The target is an EthD family reductase from Nitrososphaerota.

Target sequence: MIKLMYILKRREGMSREEFREYWLKNHAPIVLKMPKLRKYVVNVSSGDSEFDGVAELWFDTADDMNTALKSEEGRAVVKDAGNFVSKAYVLTVEEHSLL

Starting antibody Fv, with heavy (H:) and light (L:) chains each numbered sequentially: VH: QVQLVQSGAEVKKPGSSVKVSCKASGGSFSKGVYSWVRQAPGQGLEWMGGIIPIWDMANYAQKFQGRVTITADESTSTAYMELSSLRSEDTAVYYCARPYEDTVLWWVALEVWGQGTLVTVSS VL: AIRMTQSPSSVSASVGDRVTITCRASQGIGRRLAWYQQKPGRAPKLLISTASKLQSGVPSRFSGGGSGRGFTLTISSLQLEDFATYYCQQYYDEELTFGQGTKVEIK

Predicted starting complex, target first:
Amino acid sequence: MIKLMYILKRREGMSREEFREYWLKNHAPIVLKMPKLRKYVVNVSSGDSEFDGVAELWFDTADDMNTALKSEEGRAVVKDAGNFVSKAYVLTVEEHSLL
Amino acid sequence: QVQLVQSGAEVKKPGSSVKVSCKASGGSFSKGVYSWVRQAPGQGLEWMGGIIPIWDMANYAQKFQGRVTITADESTSTAYMELSSLRSEDTAVYYCARPYEDTVLWWVALEVWGQGTLVTVSS
Amino acid sequence: AIRMTQSPSSVSASVGDRVTITCRASQGIGRRLAWYQQKPGRAPKLLISTASKLQSGVPSRFSGGGSGRGFTLTISSLQLEDFATYYCQQYYDEELTFGQGTKVEIK
């Protein structure tokens, strides 16, 4: 299983509450339509920070991740991000659970 | 610092194709977004399309859909733009450009520009 | 695609003049607007992003304003090096589009 992380800055002129509301109510339902997506976690910053949130997405394999991102649903996710995100930084990570 | 260096000028006949390269140095090539913008002599700027190399995800301006192909080679840190079925009105300087930061979004201003590649289409 | 319309097409001005260039979008684009300067034979140079955010190294005589559909670039006191063509560009949509350009010429 592999994990994709997006580190996000909110769209210009959007409040932190507007960002949270859009993400959970509008964007997340679009993300959940992606094929091969096993788990999706939305992390909204709890305080004032350079970054407003982190999206975490899990897939079984790198091939499954690439298939999902290149799908019609994956392209719709990227398109919708423009409505609430100004910057998106990406990491593919090796996850180590220590507890 | 990210720098973009493009391939040299080309002279082409109508009906042929051209492939322009854009080599990036500095920064992370794969985690950026690369745009292609052209400018005909005495004319304005025209966005053709772009690519996010880490996802091999390309978008095209509607005007160029079906004639332009934008690709990336991560092993050489090089983006390519290929324009087919060339006409005389395709005579232009072709630029590659990107934001300074390694963002994977389409909604970006273009901070770093290549030097431009003149493509001349004539009989 | 979102159409961007600049005015004027050109302006003749003298060193020290205040110059204002207008850019209008065919739909609301929030503040996702950039301004570029281009000199003959050179690649465009980004001056302003987010409608009003001055890029590093850009002189403070340049300023941007507006939101939604109407935007301005202002040069408060024109210098010799400011004679160039200026373009606005929206990045609200996946298909990026530029204005037609405004040429600032010496009077």

All structures and binding outcomes here are computed predictions, and none comes from an assay.

## Variant 1: H:V104I + L:I29S

H:V104, in CDR-H3, packs against Y6, A88 and V90 on the target's strands (target residues carry no prefix) and makes a backbone hydrogen bond with A88. L:I29 has no steady contact. In this variant, the predicted hold on the target is far weaker than in the starting design, our baseline.

No reliable bound structure emerges. Isoleucine may overfill a snug site, but the two swaps cannot be separated.

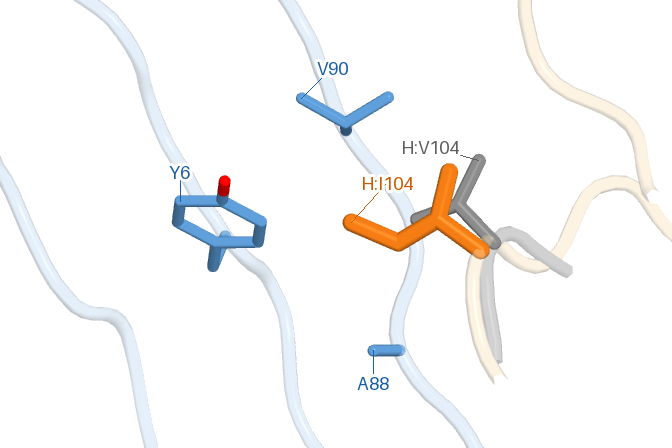
H:V104I beside target Y6, A88 and V90, with the old side chain gray, the new one orange and the target blue. These views use one predicted model apiece and draw its polar contacts as dashes; some don't hold up in repeat predictions, and the text doesn't count them.

## Variant 2: L:E94S

L:E94, in CDR-L3, rests against the target's helical K79. The modelled interface for L:E94S is much worse than the baseline's.

The binding position is again uncertain. Serine may be too small to keep the K79 contact, though no dependable structure confirms this.

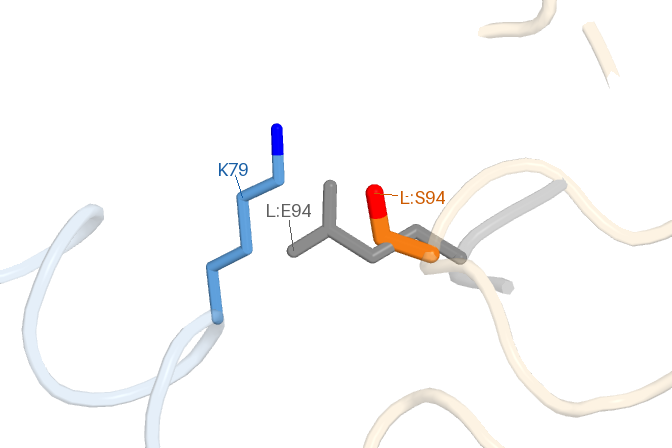
L:E94S beside target K79.

## Variant 3: L:Y92D

L:Y92, also in CDR-L3, makes no lasting contact. Predicted binding by this variant surpasses that of the baseline.

The aspartate forms a salt bridge with R11 in a target loop, so the gain probably comes from giving that arginine a polar partner. L:Y92D joins the baseline.

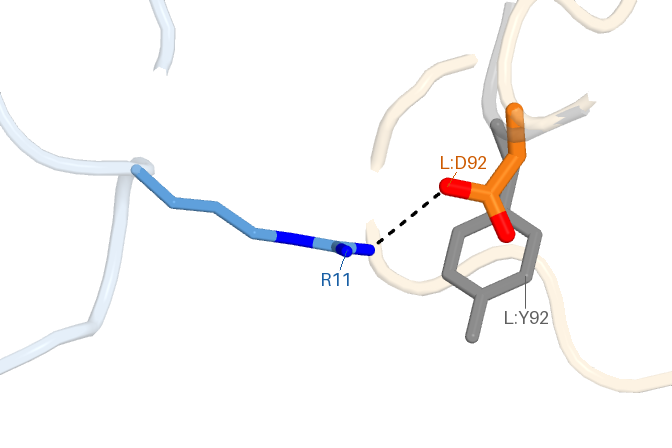
L:Y92D beside target R11.

## Variant 4: L:R32S + L:T50S

L:R32 lies against R11, despite their like charges, and against G82, and it hydrogen bonds to the G82 and V85 backbones. L:T50 touches E12. When both swaps enter the baseline, predicted binding is greatly weakened.

The serines only graze R11 and E12, and H:A58 and H:N59 lose their hydrogen bonds to R75. Shortening both side chains without adding a contact probably loosens the fit.

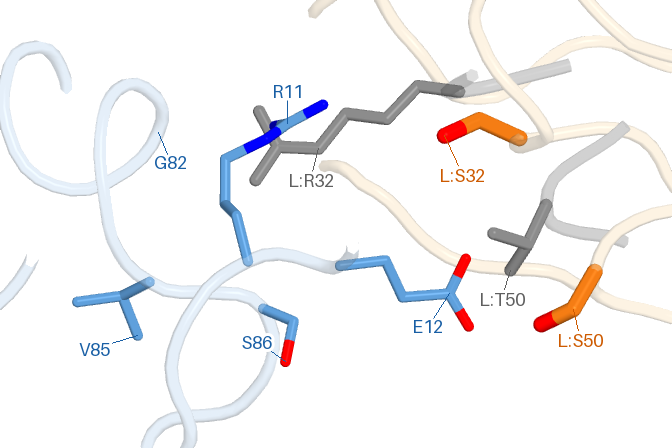
L:R32S + L:T50S near target R11, E12, G82 and V85.

## Variant 5: H:D56G + L:E94D

H:D56, in CDR-H2, just brushes K70, while L:E94 packs against K79. In this variant, the binder's computed hold is weaker.

H:G56 still skims K70, and L:D94 forms a salt bridge with K79. These contacts do not explain the loss, although glycine could make the loop too flexible.

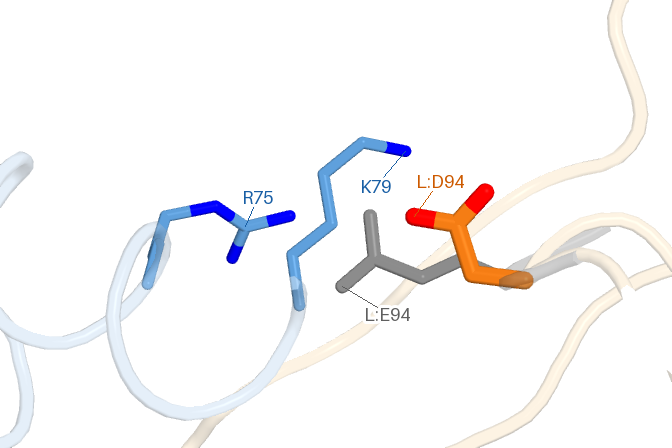
L:E94D near target R75 and K79.

## Variant 6: H:I54L

H:I54, in CDR-H2, makes only glancing contact with V90. The predicted interface for H:I54L is about as good as the baseline's.

Leucine packs more fully against V90, but exchanging similar hydrophobic groups seems to add little. Isoleucine stays.

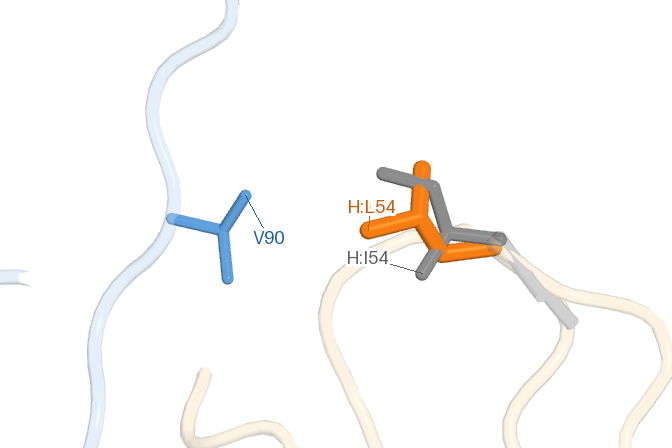
H:I54L beside target V90.

## Variant 7: H:V104F + L:D92Y

H:V104 sits against Y6, A88 and V90, and L:D92 pairs with R11. Predicted binding by this variant trails the baseline's by a wide margin.

The complex cannot be placed with confidence. Restoring tyrosine undoes an earlier gain, and phenylalanine may crowd the strands. Both enlargements of H:V104 fare badly, but neither is tested alone.

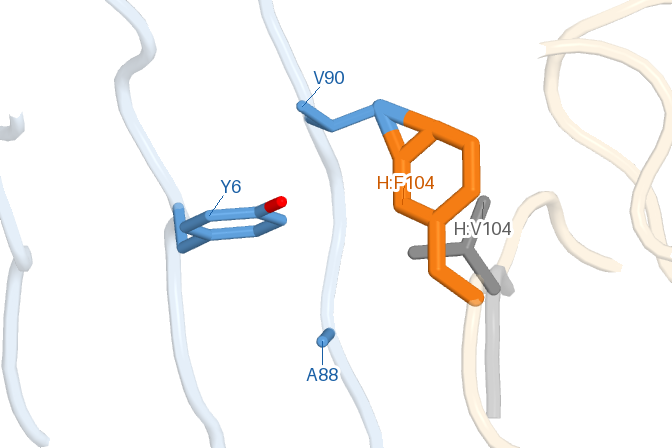
H:V104F beside target Y6, A88 and V90.

## Variant 8: H:W55R + H:D102I

H:W55, in CDR-H2, covers Y6, L69 and V90, while H:D102 lightly touches A88 and Y89. When these swaps are introduced, modelled binding is sharply weakened.

H:R55 hydrogen bonds to Y6, R75 and the G74 backbone and packs against L69 and V78; H:I102 stays marginal. H:D56 takes over bonding to R75 from H:A58 and H:N59, and both H:R55 and H:V104 lack the earlier packing on V90. A charge probably suits this hydrophobic patch poorly, though H:D102I may contribute.

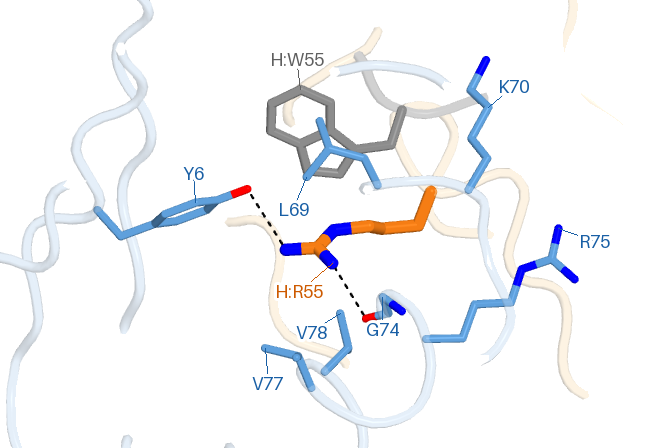
H:W55R among target Y6, L69, G74, R75 and V78.

## Variant 9: H:K31N + H:W55F

H:K31, in CDR-H1, leans on V90, and H:W55 on Y6, L69 and V90. In this variant, the predicted hold is stronger.

H:N31 packs against Y89 and V90 and hydrogen bonds to the V90 backbone. H:F55 keeps the tryptophan's partners and adds V78. H:I54 and H:D102 settle onto V90 and Y89 respectively, while H:E101 loses a hydrogen bond to Y89. The smaller residues may allow a closer fit. Either swap could be responsible, and both are carried forward.

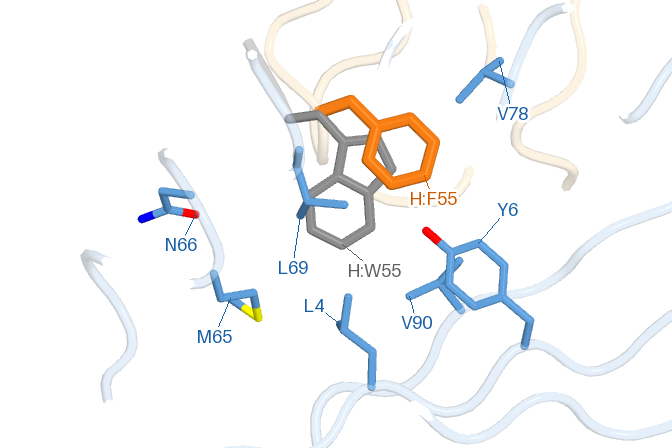
H:W55F among target Y6, L69, V78 and V90.

## Variant 10: L:D92N

L:D92 holds R11 through a salt bridge. The computed interface for L:D92N is roughly equal to the baseline's.

Asparagine hydrogen bonds to R11 instead, suggesting that a neutral polar partner suffices. H:A58 loses its bond to R75 at no evident cost. Aspartate stays.

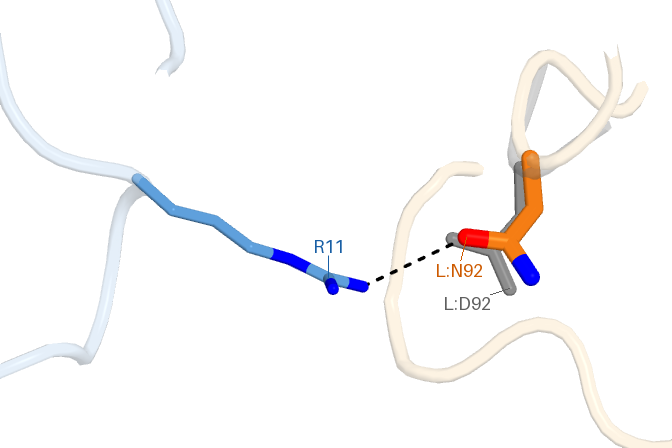
L:D92N beside target R11.

## Variant 11: H:W107Q

H:W107, in CDR-H3, lies along V78, K79 and G82 of a target helix. Predicted binding by this variant far surpasses that of the baseline.

Glutamine keeps the G82 contact and hydrogen bonds to the K79 backbone. H:W106 now reaches V78, and H:L105 shifts from K87 and A88 toward A81. Trading a bulky ring for a slender amide probably lets the loop seat better. The baseline takes on H:W107Q.

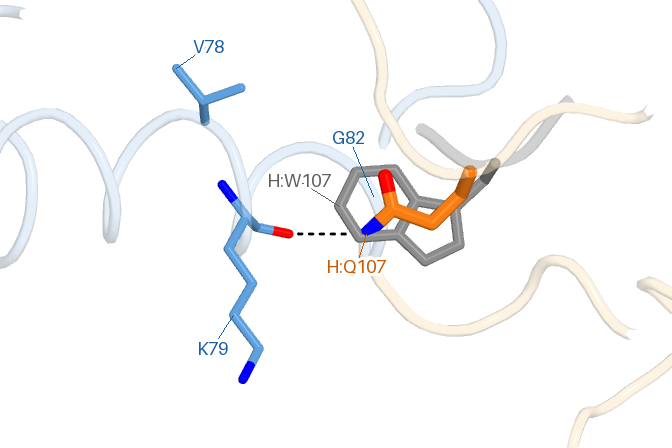
H:W107Q beside target V78, K79 and G82.

## Variant 12: H:L105R

H:L105 nestles against A81, V85 and S86. When H:L105R is introduced, predicted binding is severely weakened.

Arginine touches S86 and hydrogen bonds to its backbone but gives up A81 and V85, and H:W106 leaves V78. One polar bond apparently cannot replace leucine's hydrophobic packing.

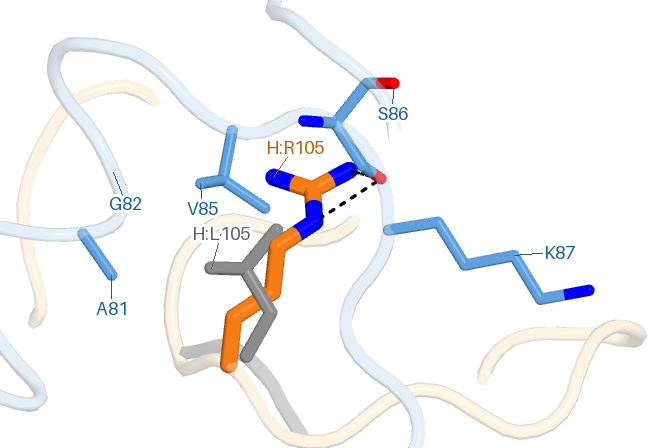
H:L105R near target A81, V85 and S86.

## Variant 13: L:R32D

L:R32, in CDR-L1, sits against R11 and bonds to the G82 and V85 backbones. In this variant, the modelled hold is essentially unchanged.

L:D32 forms a salt bridge with R11, but L:D92 loses its own, and the backbone bonds disappear. Elsewhere, L:D93 pairs with K79, H:L105 regains K87 and A88, and H:W106 loses V78. Gains and losses seem to cancel, and arginine stays.

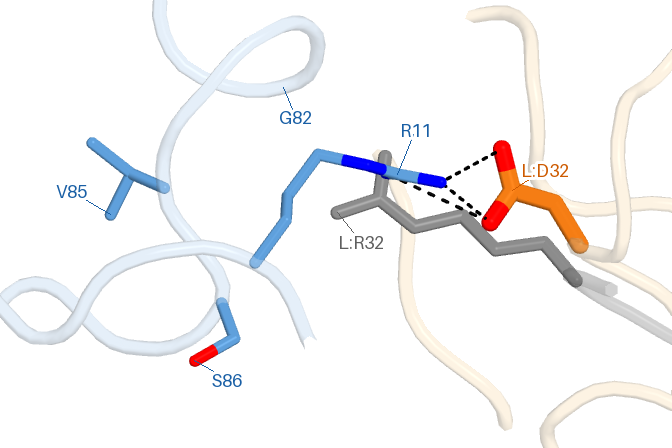
L:R32D near target R11, G82 and V85.

## Variant 14: L:E94T

L:E94 still rests against K79. The predicted interface for L:E94T is comparable to the baseline's.

Threonine keeps that packing, although H:W106 slips off V78. Charge therefore seems dispensable here. Threonine's extra methyl may supply what serine lacks, but those swaps are tested on different baselines. Glutamate stays.

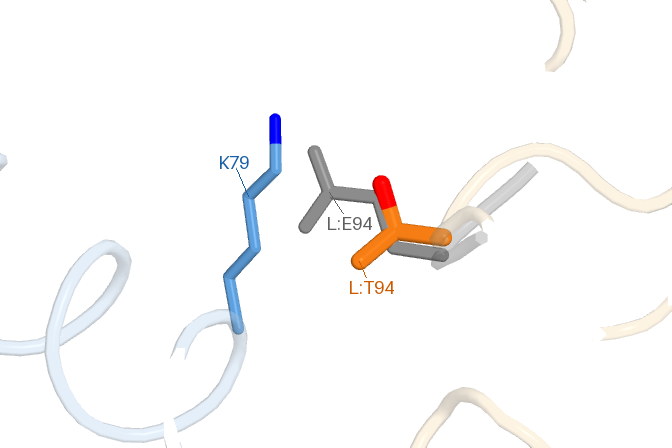
L:E94T beside target K79.

## Variant 15: H:I54Y

H:I54 now packs against V90. Predicted binding by this variant resembles that of the baseline.

Tyrosine reaches L4, V90 and L91 and hydrogen bonds to the side chain and backbone of T92. The position evidently has room, but the contacts do not explain why nothing is gained. Isoleucine stays.

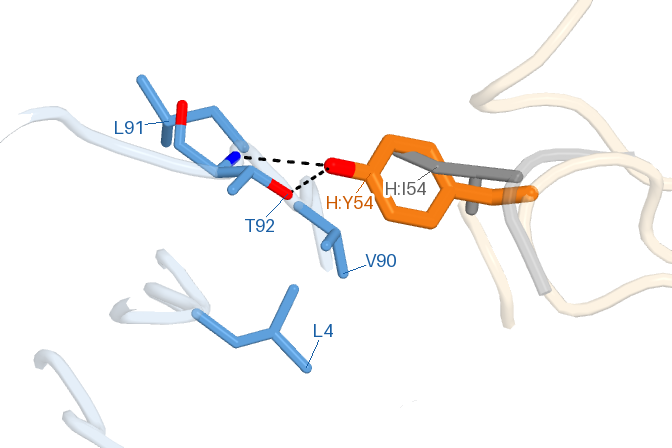
H:I54Y near target L4, V90, L91 and T92.

## What this target wants

The best design carries H:K31N + H:W55F + H:W107Q + L:Y92D. It is predicted to bind far better than the start, with a confidently modelled interface.

Final sequence: VH: QVQLVQSGAEVKKPGSSVKVSCKASGGSFSNGVYSWVRQAPGQGLEWMGGIIPIFDMANYAQKFQGRVTITADESTSTAYMELSSLRSEDTAVYYCARPYEDTVLWQVALEVWGQGTLVTVSS VL: AIRMTQSPSSVSASVGDRVTITCRASQGIGRRLAWYQQKPGRAPKLLISTASKLQSGVPSRFSGGGSGRGFTLTISSLQLEDFATYYCQQYDDEELTFGQGTKVEIK

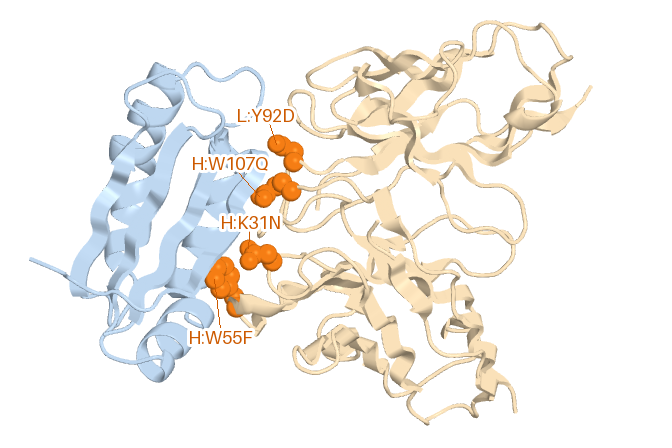
The final complex, with the target pale blue, the binder pale orange and the side chains that differ from the start as orange spheres.

The predictions favor a hydrophobic center: an aromatic ring at H:55 against L4, Y6, L69, V78 and V90, valine at H:104 against V90, and leucine at H:105 against A81 and V85. H:T103 and H:V104 also hydrogen bond to the A88 backbone.

Around this center, they favor polar groups that reach exposed backbone, most clearly glutamine at H:107 by K79, and possibly asparagine at H:31 by V90. The target's R11 is suited by aspartate or asparagine at L:92. Arginine or aspartate serves at L:32, glutamate or threonine at L:94, and several large side chains at H:54.

The predictions argue against arginine at H:105, tryptophan at H:107 and serine at L:94. On the less certain evidence of paired swaps, they also discourage arginine at H:55, extra bulk at H:104, shrinking L:32 and L:50 to serine together, and combining H:D56G with L:E94D. An added salt bridge or a wider contact does not by itself improve predicted binding.